The target is the ABC transporter domain of the human lysosomal cobalamin transporter ABCD4.

Target sequence: LERVSISAPSSDKPLIKDLSLKISEGQSLLITGNTGTGKTSLLRVLGGLWTSTRGSVQMLTDFGPHGVLFLPQKPFFTDGTLREQVIYPLKEVYPDSGSADDERILRFLELAGLSNLVARTEGLDQQVDWNWYDVLSPGEMQRLSFARLFYLQPKYAVLDEATSALTEEVESELYRIGQQLGMTFISVGHRQSLEKFHSLVLKLCGGGRWELMRI

Starting binder sequence: GLSEEEREALEDLIDALIFAMSLHRMLTQEILERYRERRRRGGGSEEELERRLEANRRYFIKQVIAIIREFIRQINR

Predicted complex (target, then binder):
Amino acid sequence: LERVSISAPSSDKPLIKDLSLKISEGQSLLITGNTGTGKTSLLRVLGGLWTSTRGSVQMLTDFGPHGVLFLPQKPFFTDGTLREQVIYPLKEVYPDSGSADDERILRFLELAGLSNLVARTEGLDQQVDWNWYDVLSPGEMQRLSFARLFYLQPKYAVLDEATSALTEEVESELYRIGQQLGMTFISVGHRQSLEKFHSLVLKLCGGGRWELMRI
Amino acid sequence: GLSEEEREALEDLIDALIFAMSLHRMLTQEILERYRERRRRGGGSEEELERRLEANRRYFIKQVIAIIREFIRQINR
């Protein structure tokens, strides 16, 4: 990013003014700041709207749309089996790829701490009649998002309070696993324990002001 | 103005669309990389590449439609 300014949808005044930032593989970024300072707006620009954002956005690295996955705080789930929640996009694109991958899928569900969910669904392929949003706790939703992340293994993961419903210990374990899988994180979160998984901290100070610090 | 519930539904819509777009981009890269690997081994057809890219586009559109339908359902509660 070079000299990026971001405004709220209903306001002409920028939430973030003239932000210049370079994110490289291995240089995970933690974004902090009070409510209303533009944290979510910045993640949305980074996660999905780089070619259509308001203001002047320039991509100065090979950090592009390829190899980036955005995890929102409230993940999207489909109807279907547990397998389909983990490999949902691969099954739809590669209909013959998921069925031979049971051990790998089960491993990532275990790493995300969802072994109990596997028992509740009675396996990967049991068709369930429930609405996944109604039966999963917020913490289970976020863990399932991480199982998807572990399965897909993007180079960059943009995490918008993606662990907010989890304990500090669980959060640290999920981040550690993602690091071991080679991911670079761009996170919004409030816990000090996140700092050990990031190289840079961007503090959004309000009024379009920001501070960048190396950890 | 929008109600608190309508604002929350709109925020969920935006985030779901960003997720779908990031996933579509990532799967496009995976399809291309698999094609390049097959081509290096003397295989790989352009027709199969095009089929897989079209399947990815169709599922992206299906996802977007489902996300919008869920938003409309939430607004109409």
């Amino acid at each position: 990013l070079e000299r990026v300014s971001i405004s709220a949808p209903s306001s002409d005044k920028p939430l973030i003014k003239d932000l210049s930032l370079k994110i490289s593989e291995g240089q995970s970024l933690l974004i902090t700041g009070n409510t209303g300072t533009g944290k979510t707006s910045l993640l949305r620009v980074l996660g999905g709207l780089w070619t259509s954002t308001r203001g002047s956005v320039q991509m100065l690295t090979d950090f592009g749309p390829h190899g980036v996955l955005f995890l929102p705080q409230k993940p999207f789930f489909t109807d279907g089996t547990l397998r389909e929640q983990v490999i949902y996009p691969l099954k739809e694109v590669y209909p013959d790829s998921g069925s031979a991958d049971d051990e790998r899928i089960l491993r990532f569900l275990e790493l995300a701490g969802l072994s109990n969910l596997v028992a509740r669904t009675e396996g990967l392929d049991q068709q369930v009649d429930w609405n996944w949003y109604d039966v999963l706790s917020p913490g289970e939703m976020q863990r399932l998002s991480f199982a998807r992340l572990f399965y897909l293994q993007p180079k960059y993961a943009v995490l918008d309070e993606a662990t907010s419903a989890l304990t500090e210990e669980v959060e640290s374990e999920l981040y550690r696993i993602g690091q071991q899988l080679g991911m670079t994180f761009i996170s919004v979160g409030h816990r000090q324990s996140l700092e050990k998984f990031h190289s840079l901290v961007l503090k959004l100070c309000g009024g379009g002001r920001w501070e960048l610090m190396r950890i | 103005g929008l109600s608190e519930e309508e604002r929350e539904a709109l925020e969920d819509l935006i985030d779901a669309l960003i997720f779908a777009m990031s996933l579509h981009r990532m799967l496009t890269q995976e399809i291309l990389e698999r094609y390049r690997e097959r081509r290096r081994r003397g295989g790989g057809s352009e027709e199969e590449l095009e089929r897989r890219l079209e399947a990815n586009r169709r599922y992206f559109i299906k996802q977007v439609i489902a996300i919008i339908r869920e938003f409309i359902r939430q607004i109409n509660r």

Every structure and outcome here is a model's prediction rather than an experimental measurement.

## Variant 1

Problem: For the binder variant A16→Q + E30→D, which way does predicted binding move from the start?

Solution: Upward: predicted binding improves, and both mutations are kept. Binder A16 has no steady partner, whereas Q16 hydrogen-bonds to the backbone of target K74. Binder E30 only grazes target Y94, while the shorter D30 hydrogen-bonds to it and also meets P65. Either mutation could explain the gain.

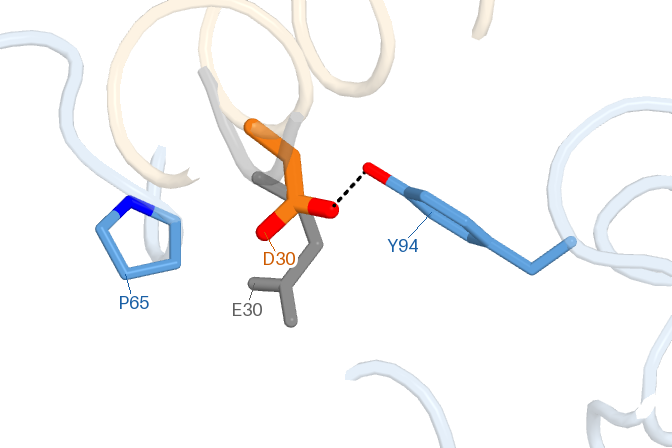
E30→D beside target P65 and Y94, with the old side chain gray, the new one orange and target residues blue. Only one of the repeated predictions is pictured each time, with dashes for its possible hydrogen bonds; the discussion ignores those that don't recur across predictions.

## Variant 2

Problem: Is Y59→W + Q74→D likely to make the best design so far stickier?

Solution: No, predicted binding is about unchanged, so neither is kept. Binder W59 retains tyrosine's packing against target Y88, P89 and E92 but loses the hydrogen bond to Y88. Binder position 74 stays peripheral.

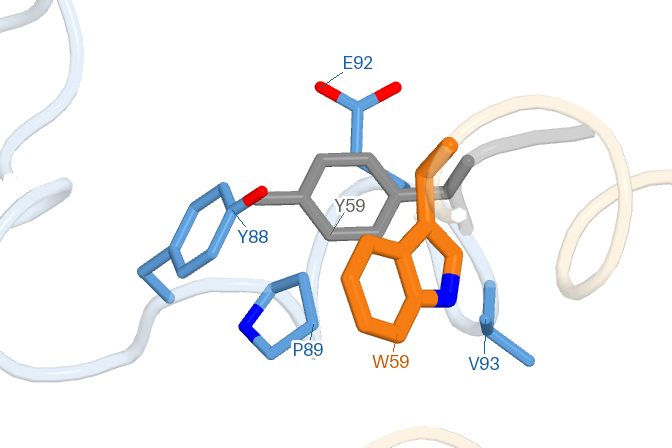
Y59→W beside target Y88, P89, E92 and V93.

## Variant 3

Problem: Does the I18→N + I67→L variant hold the target more tightly?

Solution: Seemingly not; its predicted grip loosens. Binder N18 loses isoleucine's packing against target R44, whose salt bridges to binder E11 and D15 also vanish. Binder L67 still meets target F76, making the polar substitution at 18 the likelier cause.

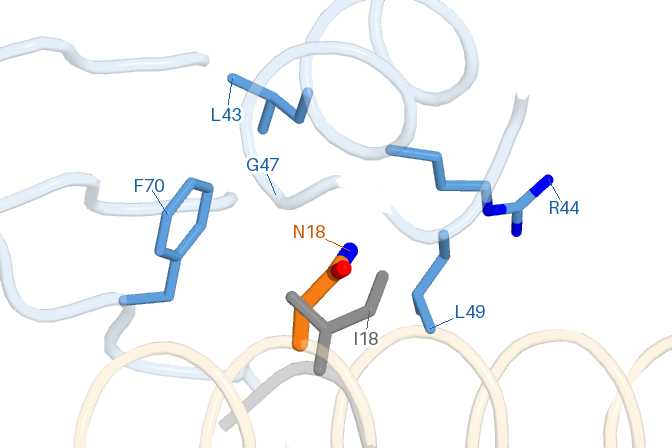
I18→N beside target R44, L49 and F70.

## Variant 4

Problem: For D15→Q + R25→H + L27→W, give the direction of any predicted change in binding.

Solution: Downward: predicted binding deteriorates. Binder Q15 trades the salt bridge with target R44 for hydrogen bonds to Q73 and D160. Binder H25 loses arginine's hydrogen bond to target G47, and bulky binder W27 leaves target P89 for Y88, L90, Y94 and L152. No mutation can be blamed alone.

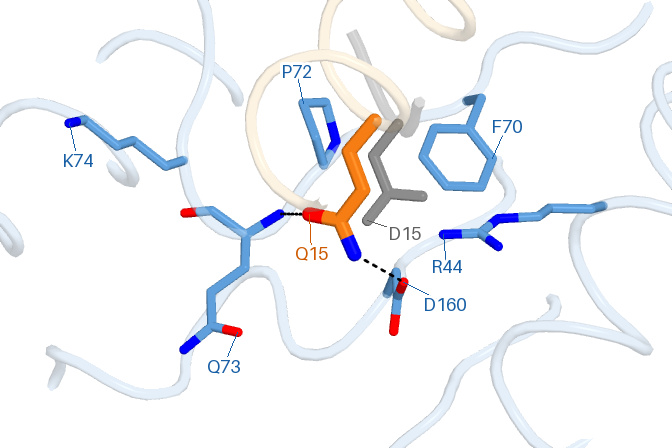
D15→Q beside target R44, P72, Q73 and D160.

## Variant 5

Problem: Is Y59→M + I67→Y likely to make the binder stickier?

Solution: No, it is predicted to be less sticky. Binder M59 gives up tyrosine's contacts with target Y88, although binder Y67 adds a hydrogen bond to the backbone of target F76. Binder F19 also loses that phenylalanine, which may contribute.

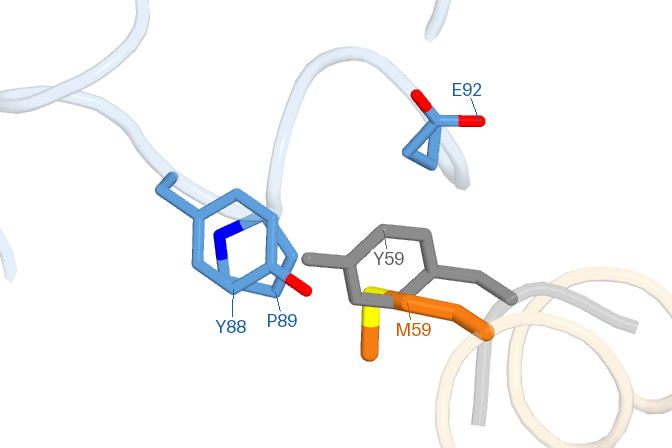
Y59→M beside target Y88, P89 and E92.

## Variant 6

Problem: Does the D15→G + M26→L variant hold on more tightly?

Solution: Seemingly yes; its predicted grip tightens, making it the best design so far. Binder G15 sacrifices the salt bridge with target R44 but removes a negative charge near target D160, plausibly easing repulsion. Binder position 26 moves from target L152 to G67, so it may share the credit.

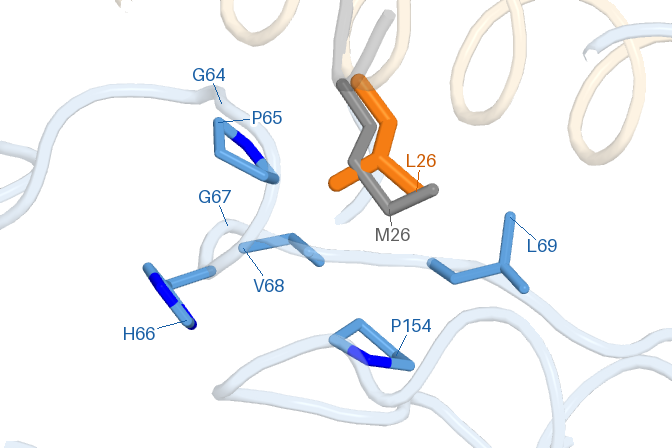
M26→L beside target P65, G67, L69 and P154.

## Variant 7

Problem: For G15→M + F19→R, which way does predicted binding move, if at all?

Solution: Sharply downward: predicted binding deteriorates greatly. No reliable bound arrangement emerges, so new contacts cannot be read. Binder F19 normally nestles among target L69, F70, P72, F76 and R148, a largely oily site with a positive charge that probably suits arginine poorly. Methionine may add crowding.

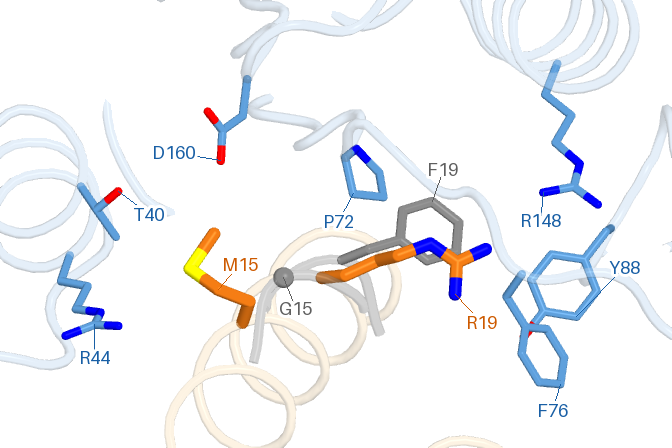
G15→M + F19→R with target R44, P72, F76, R148 and D160.

## Variant 8

Problem: Is G15→F + A66→Y likely to make the binder stickier?

Solution: No, it is predicted to be far less sticky. Binder Y66 extends beyond target F76 to T78 and D79, while binder F15 reaches target T40 and L43. The binder shifts and its E11 loses the salt bridge to target R44, suggesting that a ring fits poorly in glycine's place.

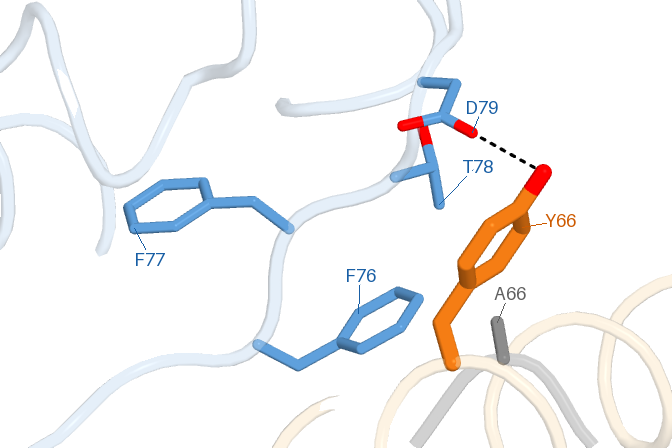
A66→Y beside target F76, T78 and D79.

## Variant 9

Problem: Does the Q29→A + A66→M variant grip the target more tightly?

Solution: Seemingly yes; predicted binding strengthens, and both mutations carry forward. Binder A29 drops glutamine's contact with target G64, while flexible binder M66 extends alanine's packing from target F76 to T78 and D79. New salt bridges, from binder K62 and E70 to target D79 and K74 respectively, may also help.

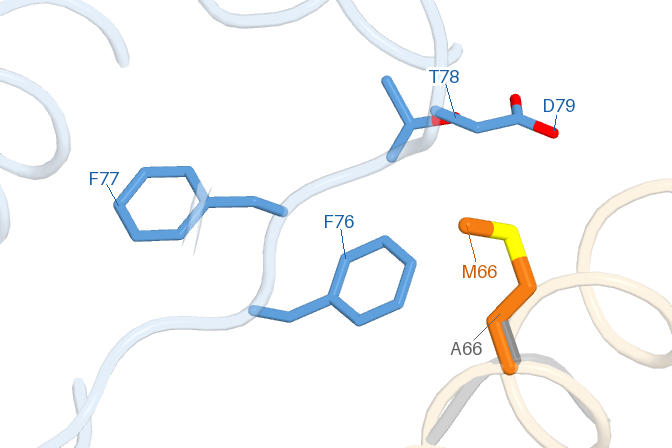
A66→M beside target F76, T78 and D79.

## Variant 10

Problem: For R25→Y + D30→E, indicate the direction of any predicted change in binding.

Solution: Downward: predicted binding weakens. Binder Y25 loses arginine's hydrogen bond to the backbone of target G48. Binder E30 keeps target P65 but loses the hydrogen bond to Y94, again suggesting that the acid's length matters.

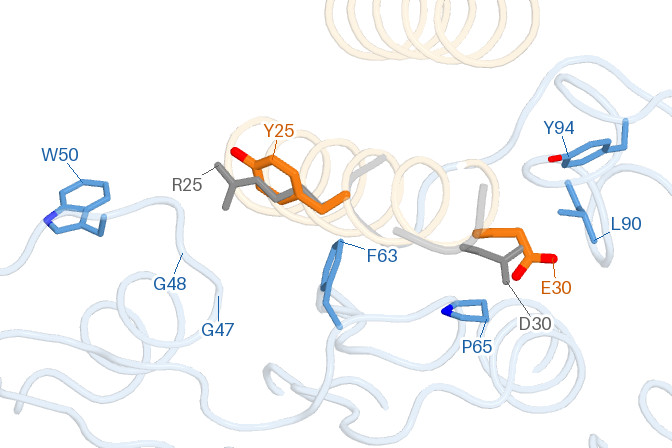
R25→Y + D30→E beside target G48, F63, P65 and Y94.

## Variant 11

Problem: Is G15→M + I18→Y likely to make the binder stickier?

Solution: No, predicted stickiness falls steeply. Binder M15 reaches target T40, F70 and D160, and binder Y18 adds hydrogen bonds to the target backbone at L43, R44 and G47. However, binder E11 and I14 lose target R44, so the added bulk may disrupt existing contacts.

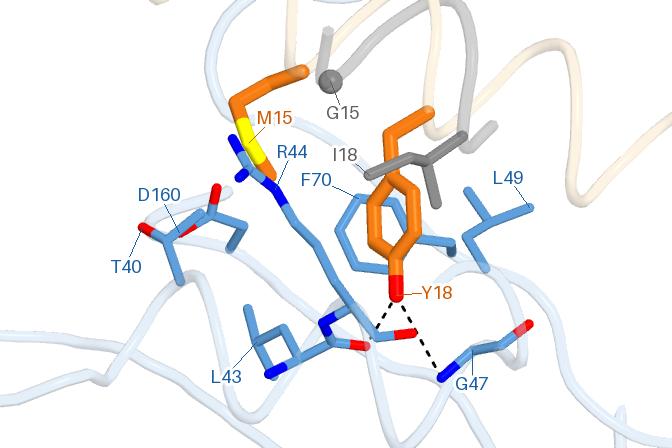
G15→M + I18→Y beside target T40, R44, F70 and D160.

## Variant 12

Problem: Does the G15→I + I18→E variant hold on more tightly?

Solution: Seemingly not; its predicted grip loosens greatly. Its placement is too uncertain to assign contacts. Branched isoleucine may crowd glycine's space, while glutamate puts a charge where binder I18 offers a nonpolar surface to target R44 and F70.

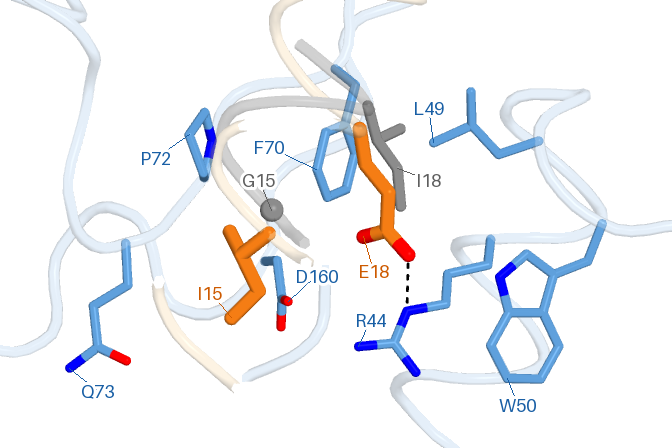
G15→I + I18→E with target R44, L49, F70 and D160.

## Variant 13

Problem: For F19→Y + L26→M, which way does predicted binding move, if at all?

Solution: Downward: predicted binding deteriorates. Binder Y19 adds hydrogen bonds to target S145 and R148, and binder position 26 swaps target H66 and G67 for L152. Meanwhile, binder Q16 loses its hydrogen bonds to target K74 and Y133, perhaps outweighing the gains.

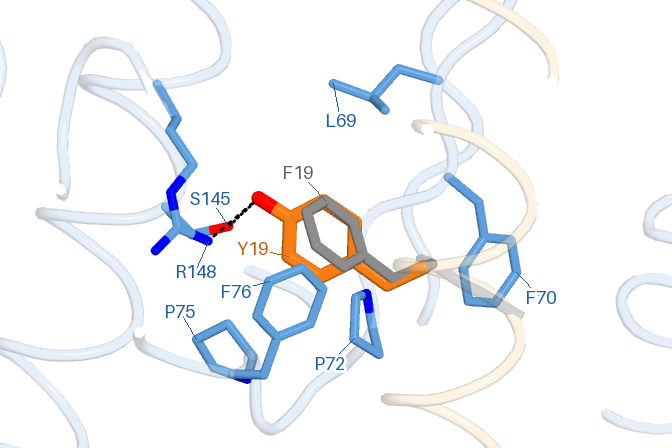
F19→Y beside target F70, F76, S145 and R148.

## Variant 14

Problem: Is L26→F + E70→R likely to make the binder stickier?

Solution: No, predicted binding is about unchanged, and the best design so far stands. Binder F26 leaves target H66 and gains L152 and P154. Binder position 70 switches its salt bridge from target K74 to D79 and hydrogen-bonds to the F77 backbone. Binder K62 loses its own bridge to target D79, so gains and losses may cancel.

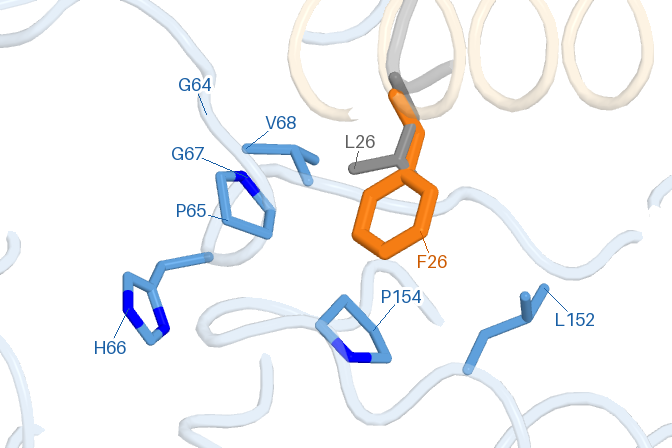
L26→F beside target P65, G67, L152 and P154.

## Variant 15

Problem: Does the L26→F + Y59→A + E70→R variant hold on more tightly?

Solution: Seemingly yes; its predicted grip tightens slightly, and all three are kept. Binder F26 and R70 behave much as in variant 14, so the edge points to Y59→A. Alanine gives up the ring's packing against target Y88 and E92, retains P89, and hydrogen-bonds to Y88 through its own backbone. A smaller side chain may let the helix settle closer.

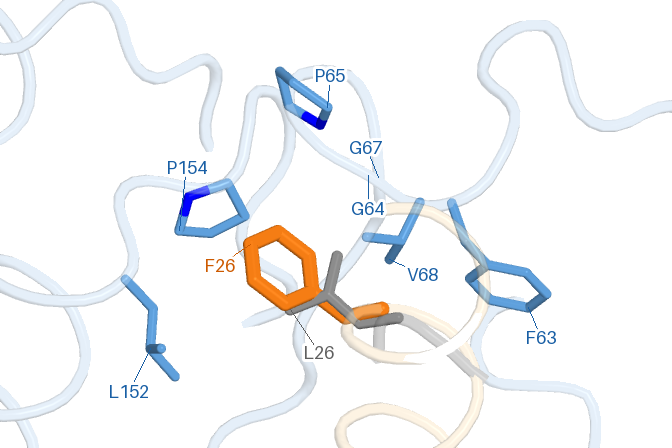
L26→F beside target F63, G67, L152 and P154.

## Variant 16

Problem: For F19→Y + M21→E, give the direction of any predicted change in binding.

Solution: Predicted binding shows no clear change, and neither is kept. Binder Y19 retains target F70, P72 and F76 but loses L69 and R148, while binder E21 loses methionine's packing against target L49. The contacts do not explain why this costs so little.

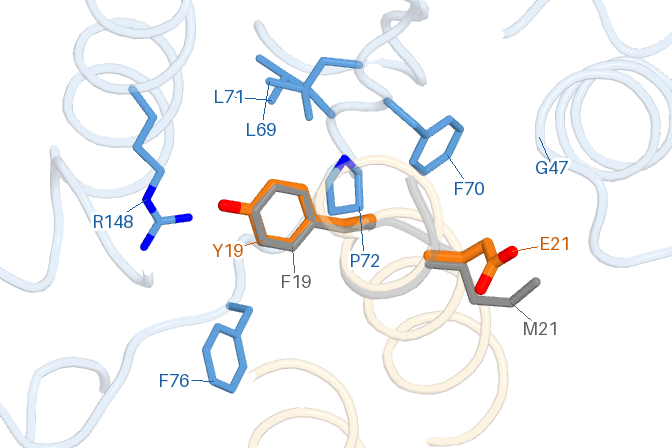
F19→Y + M21→E beside target G47, F70, P72 and F76.

## Variant 17

Problem: Is M21→E + N56→L likely to make the binder stickier?

Solution: No, predicted stickiness stays similar, so neither is kept. Binder L56 rests against target V93, which asparagine only brushes, while binder E21 largely lets go of target L49. The nonpolar contact gained may offset the one lost.

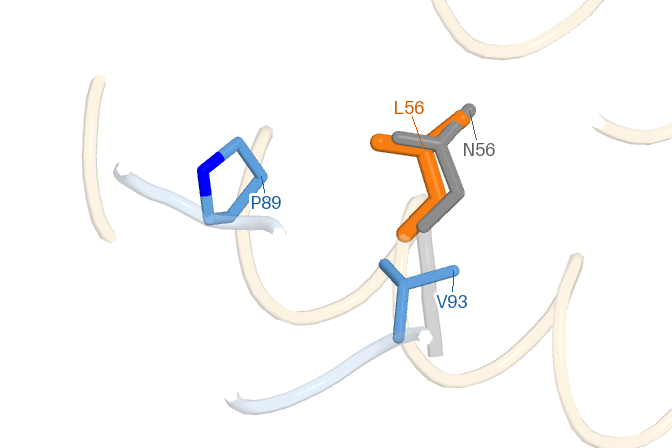
N56→L beside target P89 and V93.

## What the target wants

The best design overall is variant 15, predicted to bind far better than the start. It carries D15→G + A16→Q + M26→F + Q29→A + E30→D + Y59→A + A66→M + E70→R.

Final binder sequence: GLSEEEREALEDLIGQLIFAMSLHRFLTADILERYRERRRRGGGSEEELERRLEANRRAFIKQVIMIIRRFIRQINR

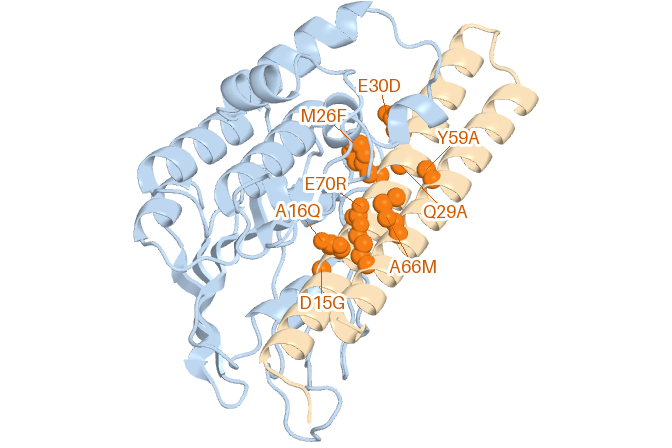
The final complex, with the target pale blue, the binder pale orange and side chains that differ from the start as orange spheres.

The predictions favor a nonpolar core on the binder's first helix: I18 against target L49 and F70, F19 among target L69, P72 and F76, and leucine or phenylalanine at 26 near target G67. Around it, they favor well-placed polar groups: binder E11 pairing with target R44, and binder Q16, R25 and D30 hydrogen-bonding to target K74, G47 and Y94 respectively. On the second helix, they favor methionine at 66 against target F76 and, slightly, alanine at 59. Either glutamate or arginine finds a partner at 70.

The predictions argue most strongly against bulk at binder position 15, and also disfavor polar replacements for I18 and arginine at 19. Because these mutations come in combinations, each individual preference remains an inference.